Scientist: A lone tyrosine stands among the valines and charged residues on the helical face of our target, a plant protease inhibitor. The target sequence is: MSTECPRKNSWPELTGTNGDYAAVVIERENPTVNAAVILDGSPVTADFRCDRVRVFVDGNRIVVKTPKSG

The starting binder, a nanobody, is: EVQLLESGGGLVQPGGSLRLSCAASGRISSDLSYGWFRQAPGKGREFVATIFAYGDITYYGDSVKGRFTISRDNSKNTAYLQMNSLRAEDTAVYYCAAVSSSGTASYRDSSYNYWGQGTQVTVSS

Predicted structure:
């Protein structure tokens, strides 16, 4: 089952950038989402939401995965 | 709880400079991200600048970029807004806002948990 979220829903260009800055950019580019910075490897729920973007970072708060709606 | 107190507002001529301070006190268990917002009479609250808890990374509203600089001194739990090249349209009450490092600061006022009472900045032409 594939779910298409409206507007921009993926930010591959933010990989390797600071996660806090990336979260603001995401919310500016798609005002319908909330972005949150999460340490990669943290437990997360398996549900899917179009209004949520998780920004996974390493210990230096650098984005390590493409941020996407979900 | 965290309390925020703004200072440094006042009357200034166009082209002048002012530095605002935002002193945080109370139970501060982690570094804070700080934001500055402003509200002119009869207008909505406008995002000015934010400085994130980690790495001194900053983000500015388009109308102030290049003229204003946000900074902080964690040893004093204080954020600053250096305002240069002031214009009449910068006249507003300036509010400091903050969120703990477990939250995510943003250009949205809803991202911030703590708010000061504001300091008036008036740029007379």
């Amino acid at each position: 089952m594939s779910t298409e979220c409206p507007r921009k829903n993926s930010w591959p260009e933010l990989t390797g950038t600071n996660g806090d800055y990336a979260a603001v950019v995401i919310e500016r580019e798609n005002p319908t989402v909330n972005a949150a910075v999460i340490l990669d490897g943290s437990p997360v729920t398996a549900d899917f939401r179009c209004d949520r973007v998780r920004v996974f970072v390493d210990g230096n708060r650098i984005v390590v995965k493409t941020p996407k709606s979900g | 709880e965290v309390q925020l107190l703004e200072s440094g507002g006042g009357l200034v001529q166009p082209g002048g400079s002012l530095r605002l301070s935002c002193a945080a006190s109370g139970r501060i268990s982690s570094d804070l991200s700080y934001g500055w917002f402003r509200q002119a009479p009869g207008k909505g609250r406008e995002f000015v600048a934010t400085i994130f808890a980690y790495g001194d990374i900053t983000y500015y509203g388009d109308s102030v970029k290049g003229r204003f600089t946000i900074s902080r001194d964690n040893s004093k739990n204080t954020a600053y807004l250096q305002m240069n090249s002031l214009r009449a349209e910068d006249t507003a009450v300036y509010y400091c806002a903050a969120v703990s490092s477990s939250g995510t600061a943003s250009y949205r006022d809803s991202s911030y948990n703590y708010w000061g009472q504001g300091t008036q900045v008036t740029v007379s032409s």

Colleague: Numbering is sequential along each chain, with no antibody scheme. However plausible they sound, the structures and binding effects here are all computed, not measured.

Scientist: Determine whether the binder's T104Q variant retains, exceeds, or falls short of the starting design's predicted binding.

Colleague: Exceeds it by far. In CDR3, T104 only grazes the target. Q104 rests against target V37 and hydrogen-bonds to the backbone of A35 and V37, so its longer amide side chain seems to reach a strand edge that threonine cannot. This candidate becomes the incumbent, the design to beat.

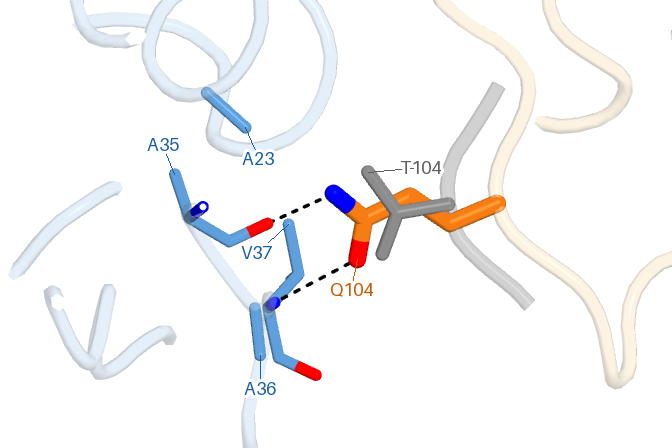
T104Q beside target A23, A35, A36 and V37, with the old side chain gray, the new one orange and target residues blue. These views use one predicted model apiece and draw its polar contacts as dashes; some don't hold up in repeat predictions, and the text doesn't count them.

Scientist: Would I57Y help or hurt the interaction?

Colleague: Help, the prediction says. In CDR2, I57 lies against target N18 and Y21. The broader ring of Y57 keeps both and adds T17, probably covering that loop better, though several neighboring contacts also shift. The edit carries forward.

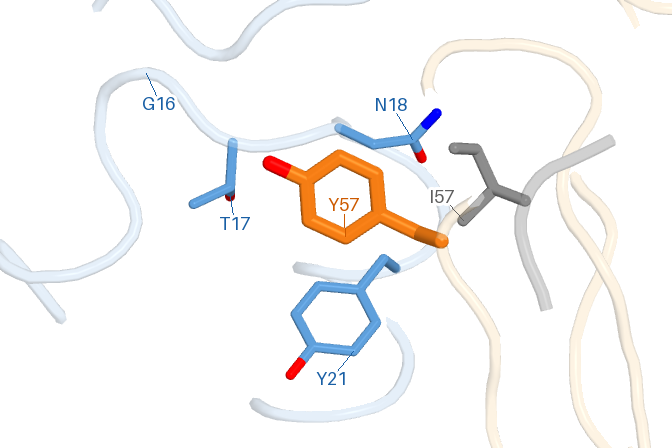
I57Y with target G16, T17, N18 and Y21.

Scientist: Can you tell me whether F52Y improves or worsens binding?

Colleague: Worsens it sharply in the prediction. F52, in CDR2, nestles against target N18, D20, Y21 and V24, while Y52 keeps only D20 and Y21. The added hydroxyl may not fit so snug a spot. F52 stays.

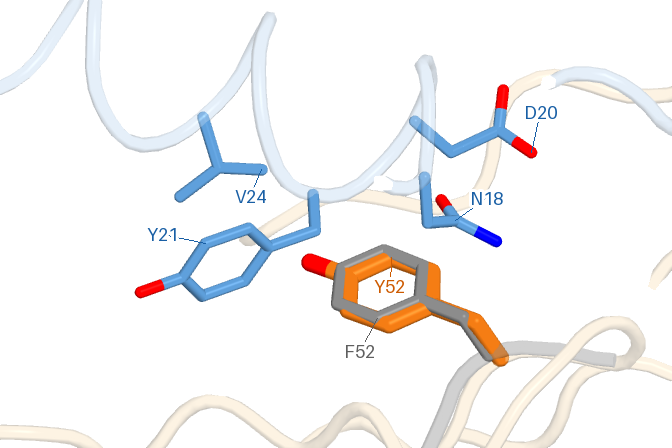
F52Y with target N18, D20, Y21 and V24.

Scientist: Quick question: does Q104H make the nanobody bind better?

Colleague: No, it is predicted to bind far worse. H104 still touches target V37, but its hydrogen bonds go to D20 and R61 instead of the A35 and V37 backbone. Those strand bonds appear to be the valuable ones, so Q104 stays.

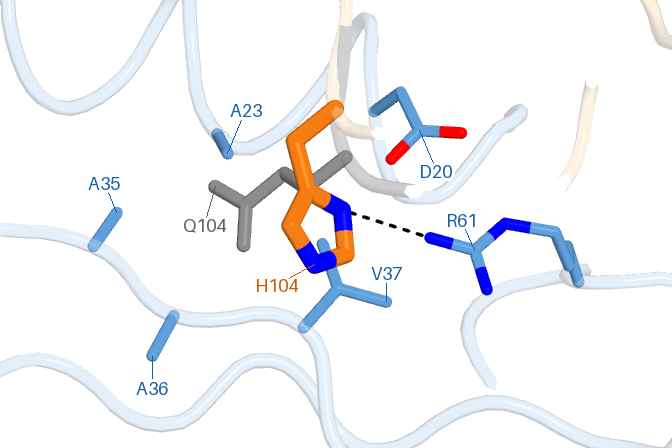
Q104H with target D20, A23, A35, A36, V37 and R61.

Scientist: Does S101A retain, exceed, or fall short of the incumbent's binding?

Colleague: Retains it, as modelled. Serine and alanine both just brush target R61 from this CDR3 position, so the hydroxyl seems dispensable. The incumbent stands.

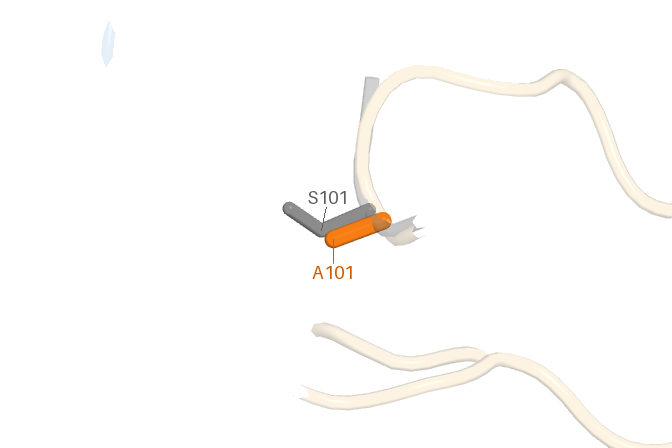
S101A, with no target residue close enough to draw.

Scientist: Would S106L help or hurt?

Colleague: Hurt, by prediction. In CDR3, S106 skims target V24, and L106 only skims D20 and V24. The loop makes some new contacts, but binder Q104 loses its bond to target A35. The extra bulk may be displacing a better arrangement. S106 stays.

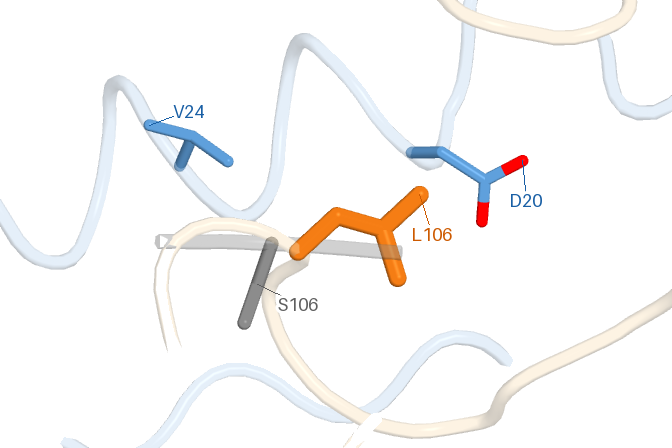
S106L with target D20 and V24.

Scientist: Does Y59W improve or worsen binding?

Colleague: Improves it, as computed. At the end of CDR2, Y59 contacts target V24 and R28. W59 spans Y21, V24, V25 and R28, and the large indole plausibly buries more of the helix's nonpolar surface. The binder's framework residue D62 also gains a salt bridge to R28. This candidate is the new incumbent.

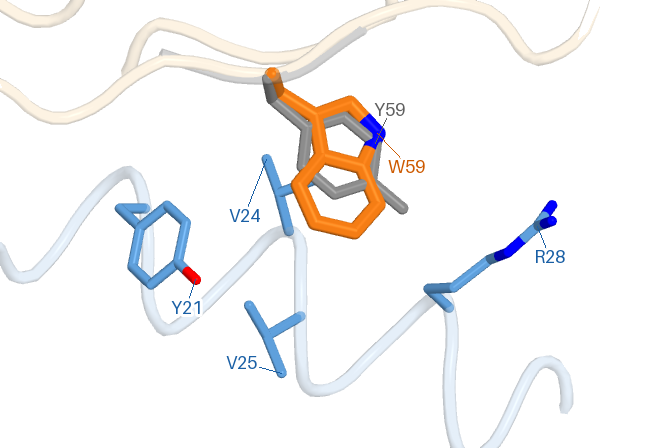
Y59W with target Y21, V24, V25 and R28.

Scientist: With W59 in place, does F52Y make it bind better?

Colleague: No, predicted binding is again far worse. F52 sits against target N18, D20 and Y21, but the tyrosine candidate has no reliable placement, so its contacts can't be read. Two backgrounds now favor keeping the plain phenyl ring.

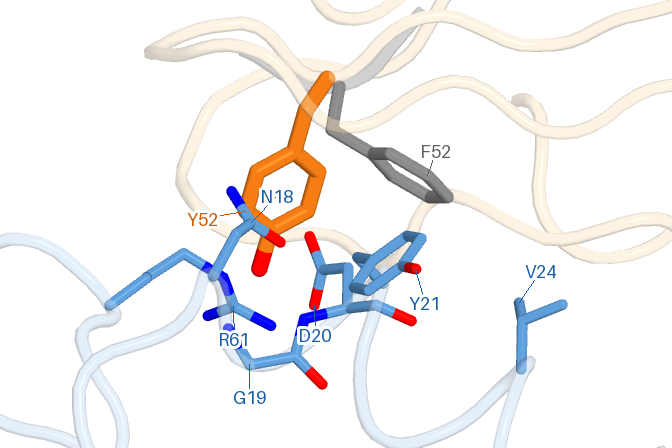
F52Y laid onto the earlier design's pose, with target N18, G19, D20, Y21, V24 and R61.

Scientist: Determine whether T58S retains, exceeds, or falls short of the incumbent's binding.

Colleague: It is expected to retain it. Either side chain at this CDR2 position makes only glancing contact with target Y21, so the methyl probably matters little. T58 remains.

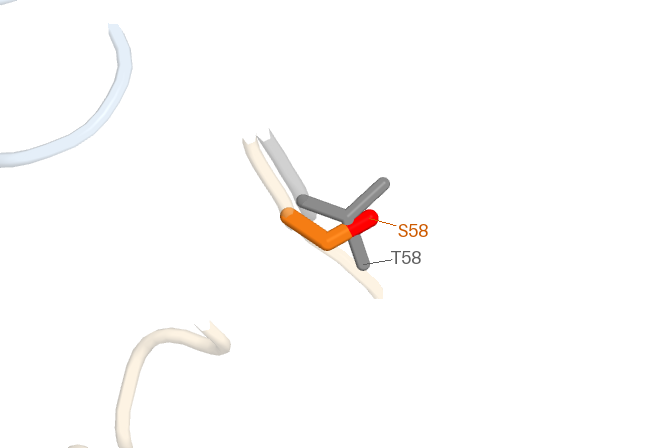
T58S, with no target residue near enough to draw.

Scientist: Would G103K help or hurt?

Colleague: Neither, really, in the prediction. Like the glycine, K103 in CDR3 hardly meets target D20 and R61. It forms no salt bridge despite the nearby aspartate, and the incumbent is unchanged.

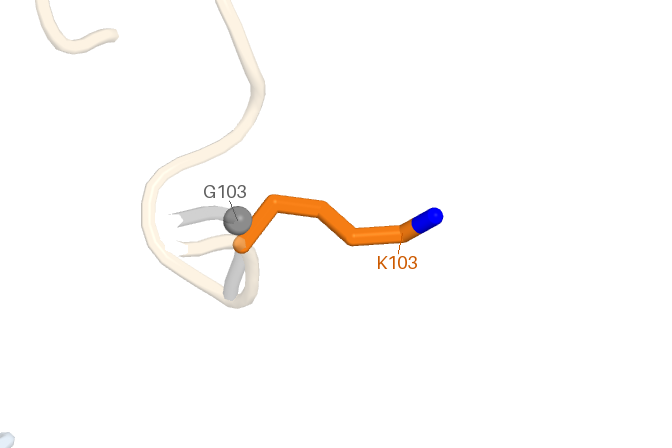
G103K, with no target residue within drawing range.

Scientist: Can you tell me whether Y107R improves or worsens binding?

Colleague: Worsens it greatly, as modelled. Y107, in CDR3, leans on target V24 and hydrogen-bonds to E27. Arginine could in principle pair with that glutamate, but the candidate has no dependable pose. Losing the ring or bringing a positive charge near target R28 might be responsible. Y107 stays.

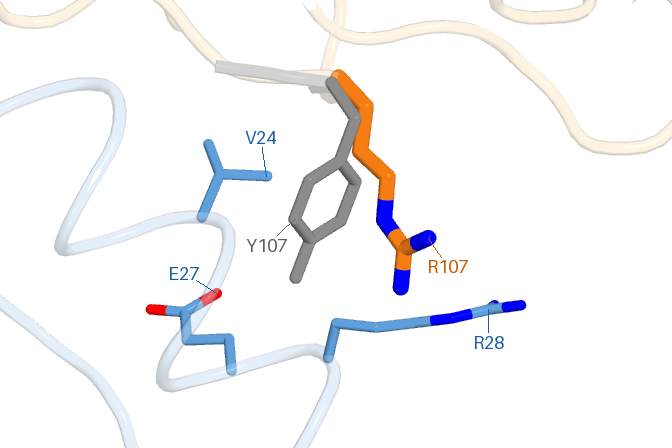
Y107R laid onto the earlier design's pose, with target V24, E27 and R28.

Scientist: Does Y107F make it bind better?

Colleague: No, it is predicted to bind worse. F107 lies against target V24, E27 and R28 but cannot form the hydrogen bond to E27. The loss is milder than with arginine, suggesting that ring and hydroxyl both contribute. The tyrosine is kept.

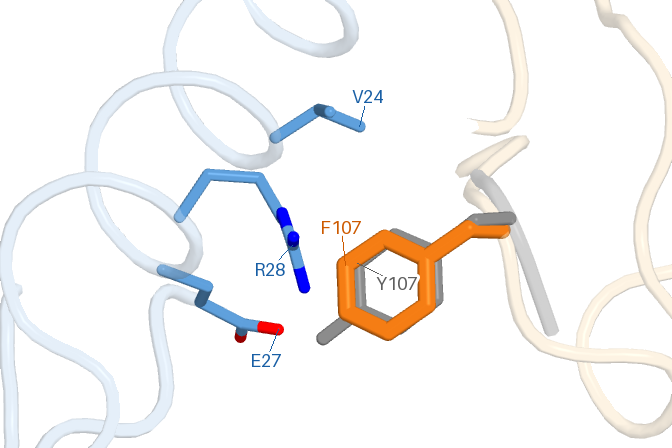
Y107F with target V24, E27 and R28.

Scientist: Does S102W retain, exceed, or fall short of the incumbent's binding?

Colleague: Retains it, the prediction says. In CDR3, the S102 backbone hydrogen-bonds to target R61, whereas W102 merely grazes it. A new bond from the binder's A105 backbone to target D20 may compensate. The indole finds no real surface to cover, and S102 stays.

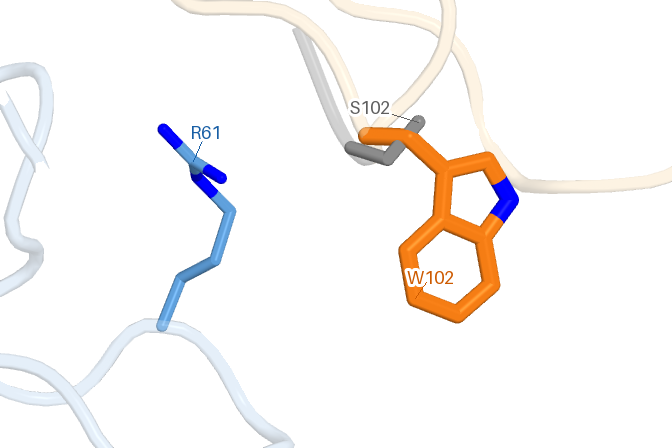
S102W with target R61.

Scientist: Would Y107K help or hurt?

Colleague: Hurt, and the predicted loss is large. The tyrosine's contacts with target V24 and E27 give way to a complex too uncertain to interpret. As with arginine, a flexible positive side chain seems a poor substitute for the ring. The incumbent holds.

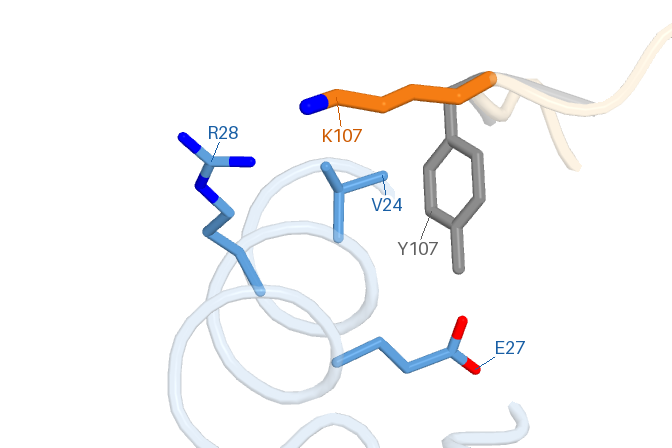
Y107K laid onto the earlier design's pose, with target V24, E27 and R28.

Scientist: Does Y57R improve or worsen binding?

Colleague: Worsens it heavily, as computed. Y57 covers target T17, N18 and Y21, while the arginine candidate has no trustworthy binding geometry. That uncharged patch may prefer a flat ring to a mobile charge. Y57 stays.

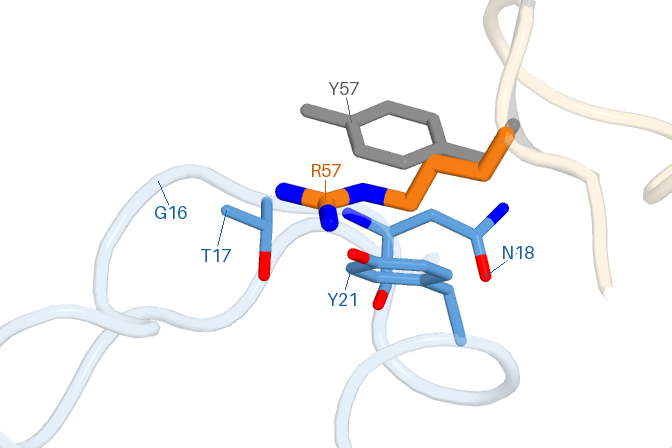
Y57R laid onto the earlier design's pose, with target G16, T17, N18 and Y21.

Scientist: Quick question: does Y57I make it bind better?

Colleague: No, it is predicted to bind far worse. The restored isoleucine touches only target Y21, giving up T17 and N18. Nonpolar character alone seems insufficient without the ring's reach, so the edit is dropped.

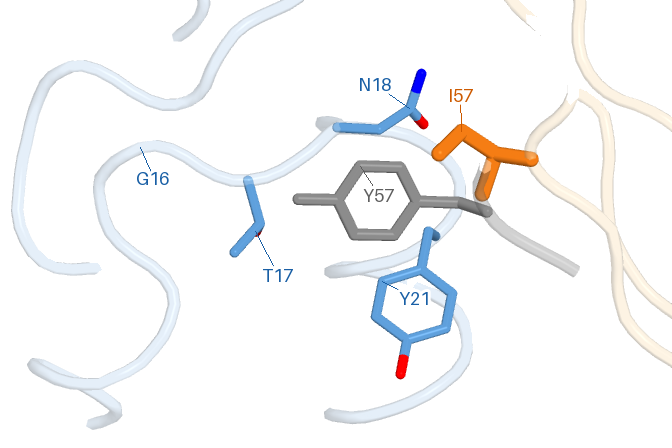
Y57I with target G16, T17, N18 and Y21.

Scientist: Which design comes out best overall?

Colleague: The one carrying T104Q, I57Y and Y59W. Its predicted binding is far better than the start's, though the modelled interface is only moderately confident. Its sequence is: EVQLLESGGGLVQPGGSLRLSCAASGRISSDLSYGWFRQAPGKGREFVATIFAYGDYTWYGDSVKGRFTISRDNSKNTAYLQMNSLRAEDTAVYYCAAVSSSGQASYRDSSYNYWGQGTQVTVSS

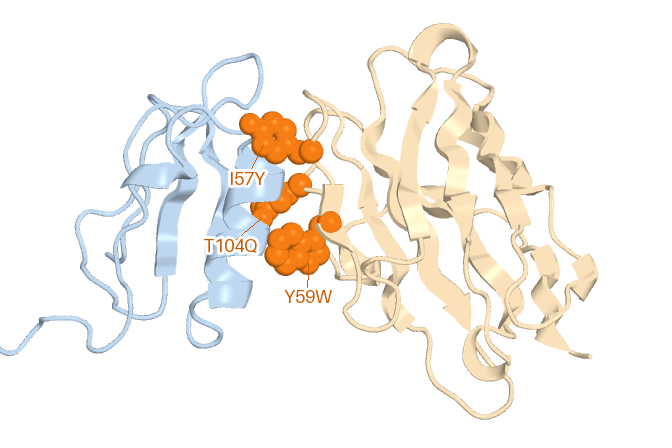
The final complex, with the target pale blue, the binder pale orange and side chains that differ from the start as orange spheres.

Scientist: So what does this target want from a binder?

Colleague: The predictions favor aromatic cover over the target's helix and the loop before it: binder F52 against N18, D20 and Y21, Y57 across T17, N18 and Y21, and W59 along Y21, V24, V25 and R28. In CDR3, they favor Q104, whose amide reaches the target's A35 and V37 backbone, and Y107, with a ring for V24 and a hydroxyl for E27. Binder R108 and D62 form modelled salt bridges to target E27 and R28, and binder Y54 meets target N18, N60 and R61, though no candidate edits those three positions.

Binder positions 58, 101, 102 and 103 tolerate the edits tried without a predicted gain. The predictions argue against tyrosine at 52, histidine at 104, leucine at 106, and trading the tyrosines at 57 or 107 for positive or purely nonpolar side chains. Added size appears to pay only where it reaches more of the target while preserving the key hydrogen bonds.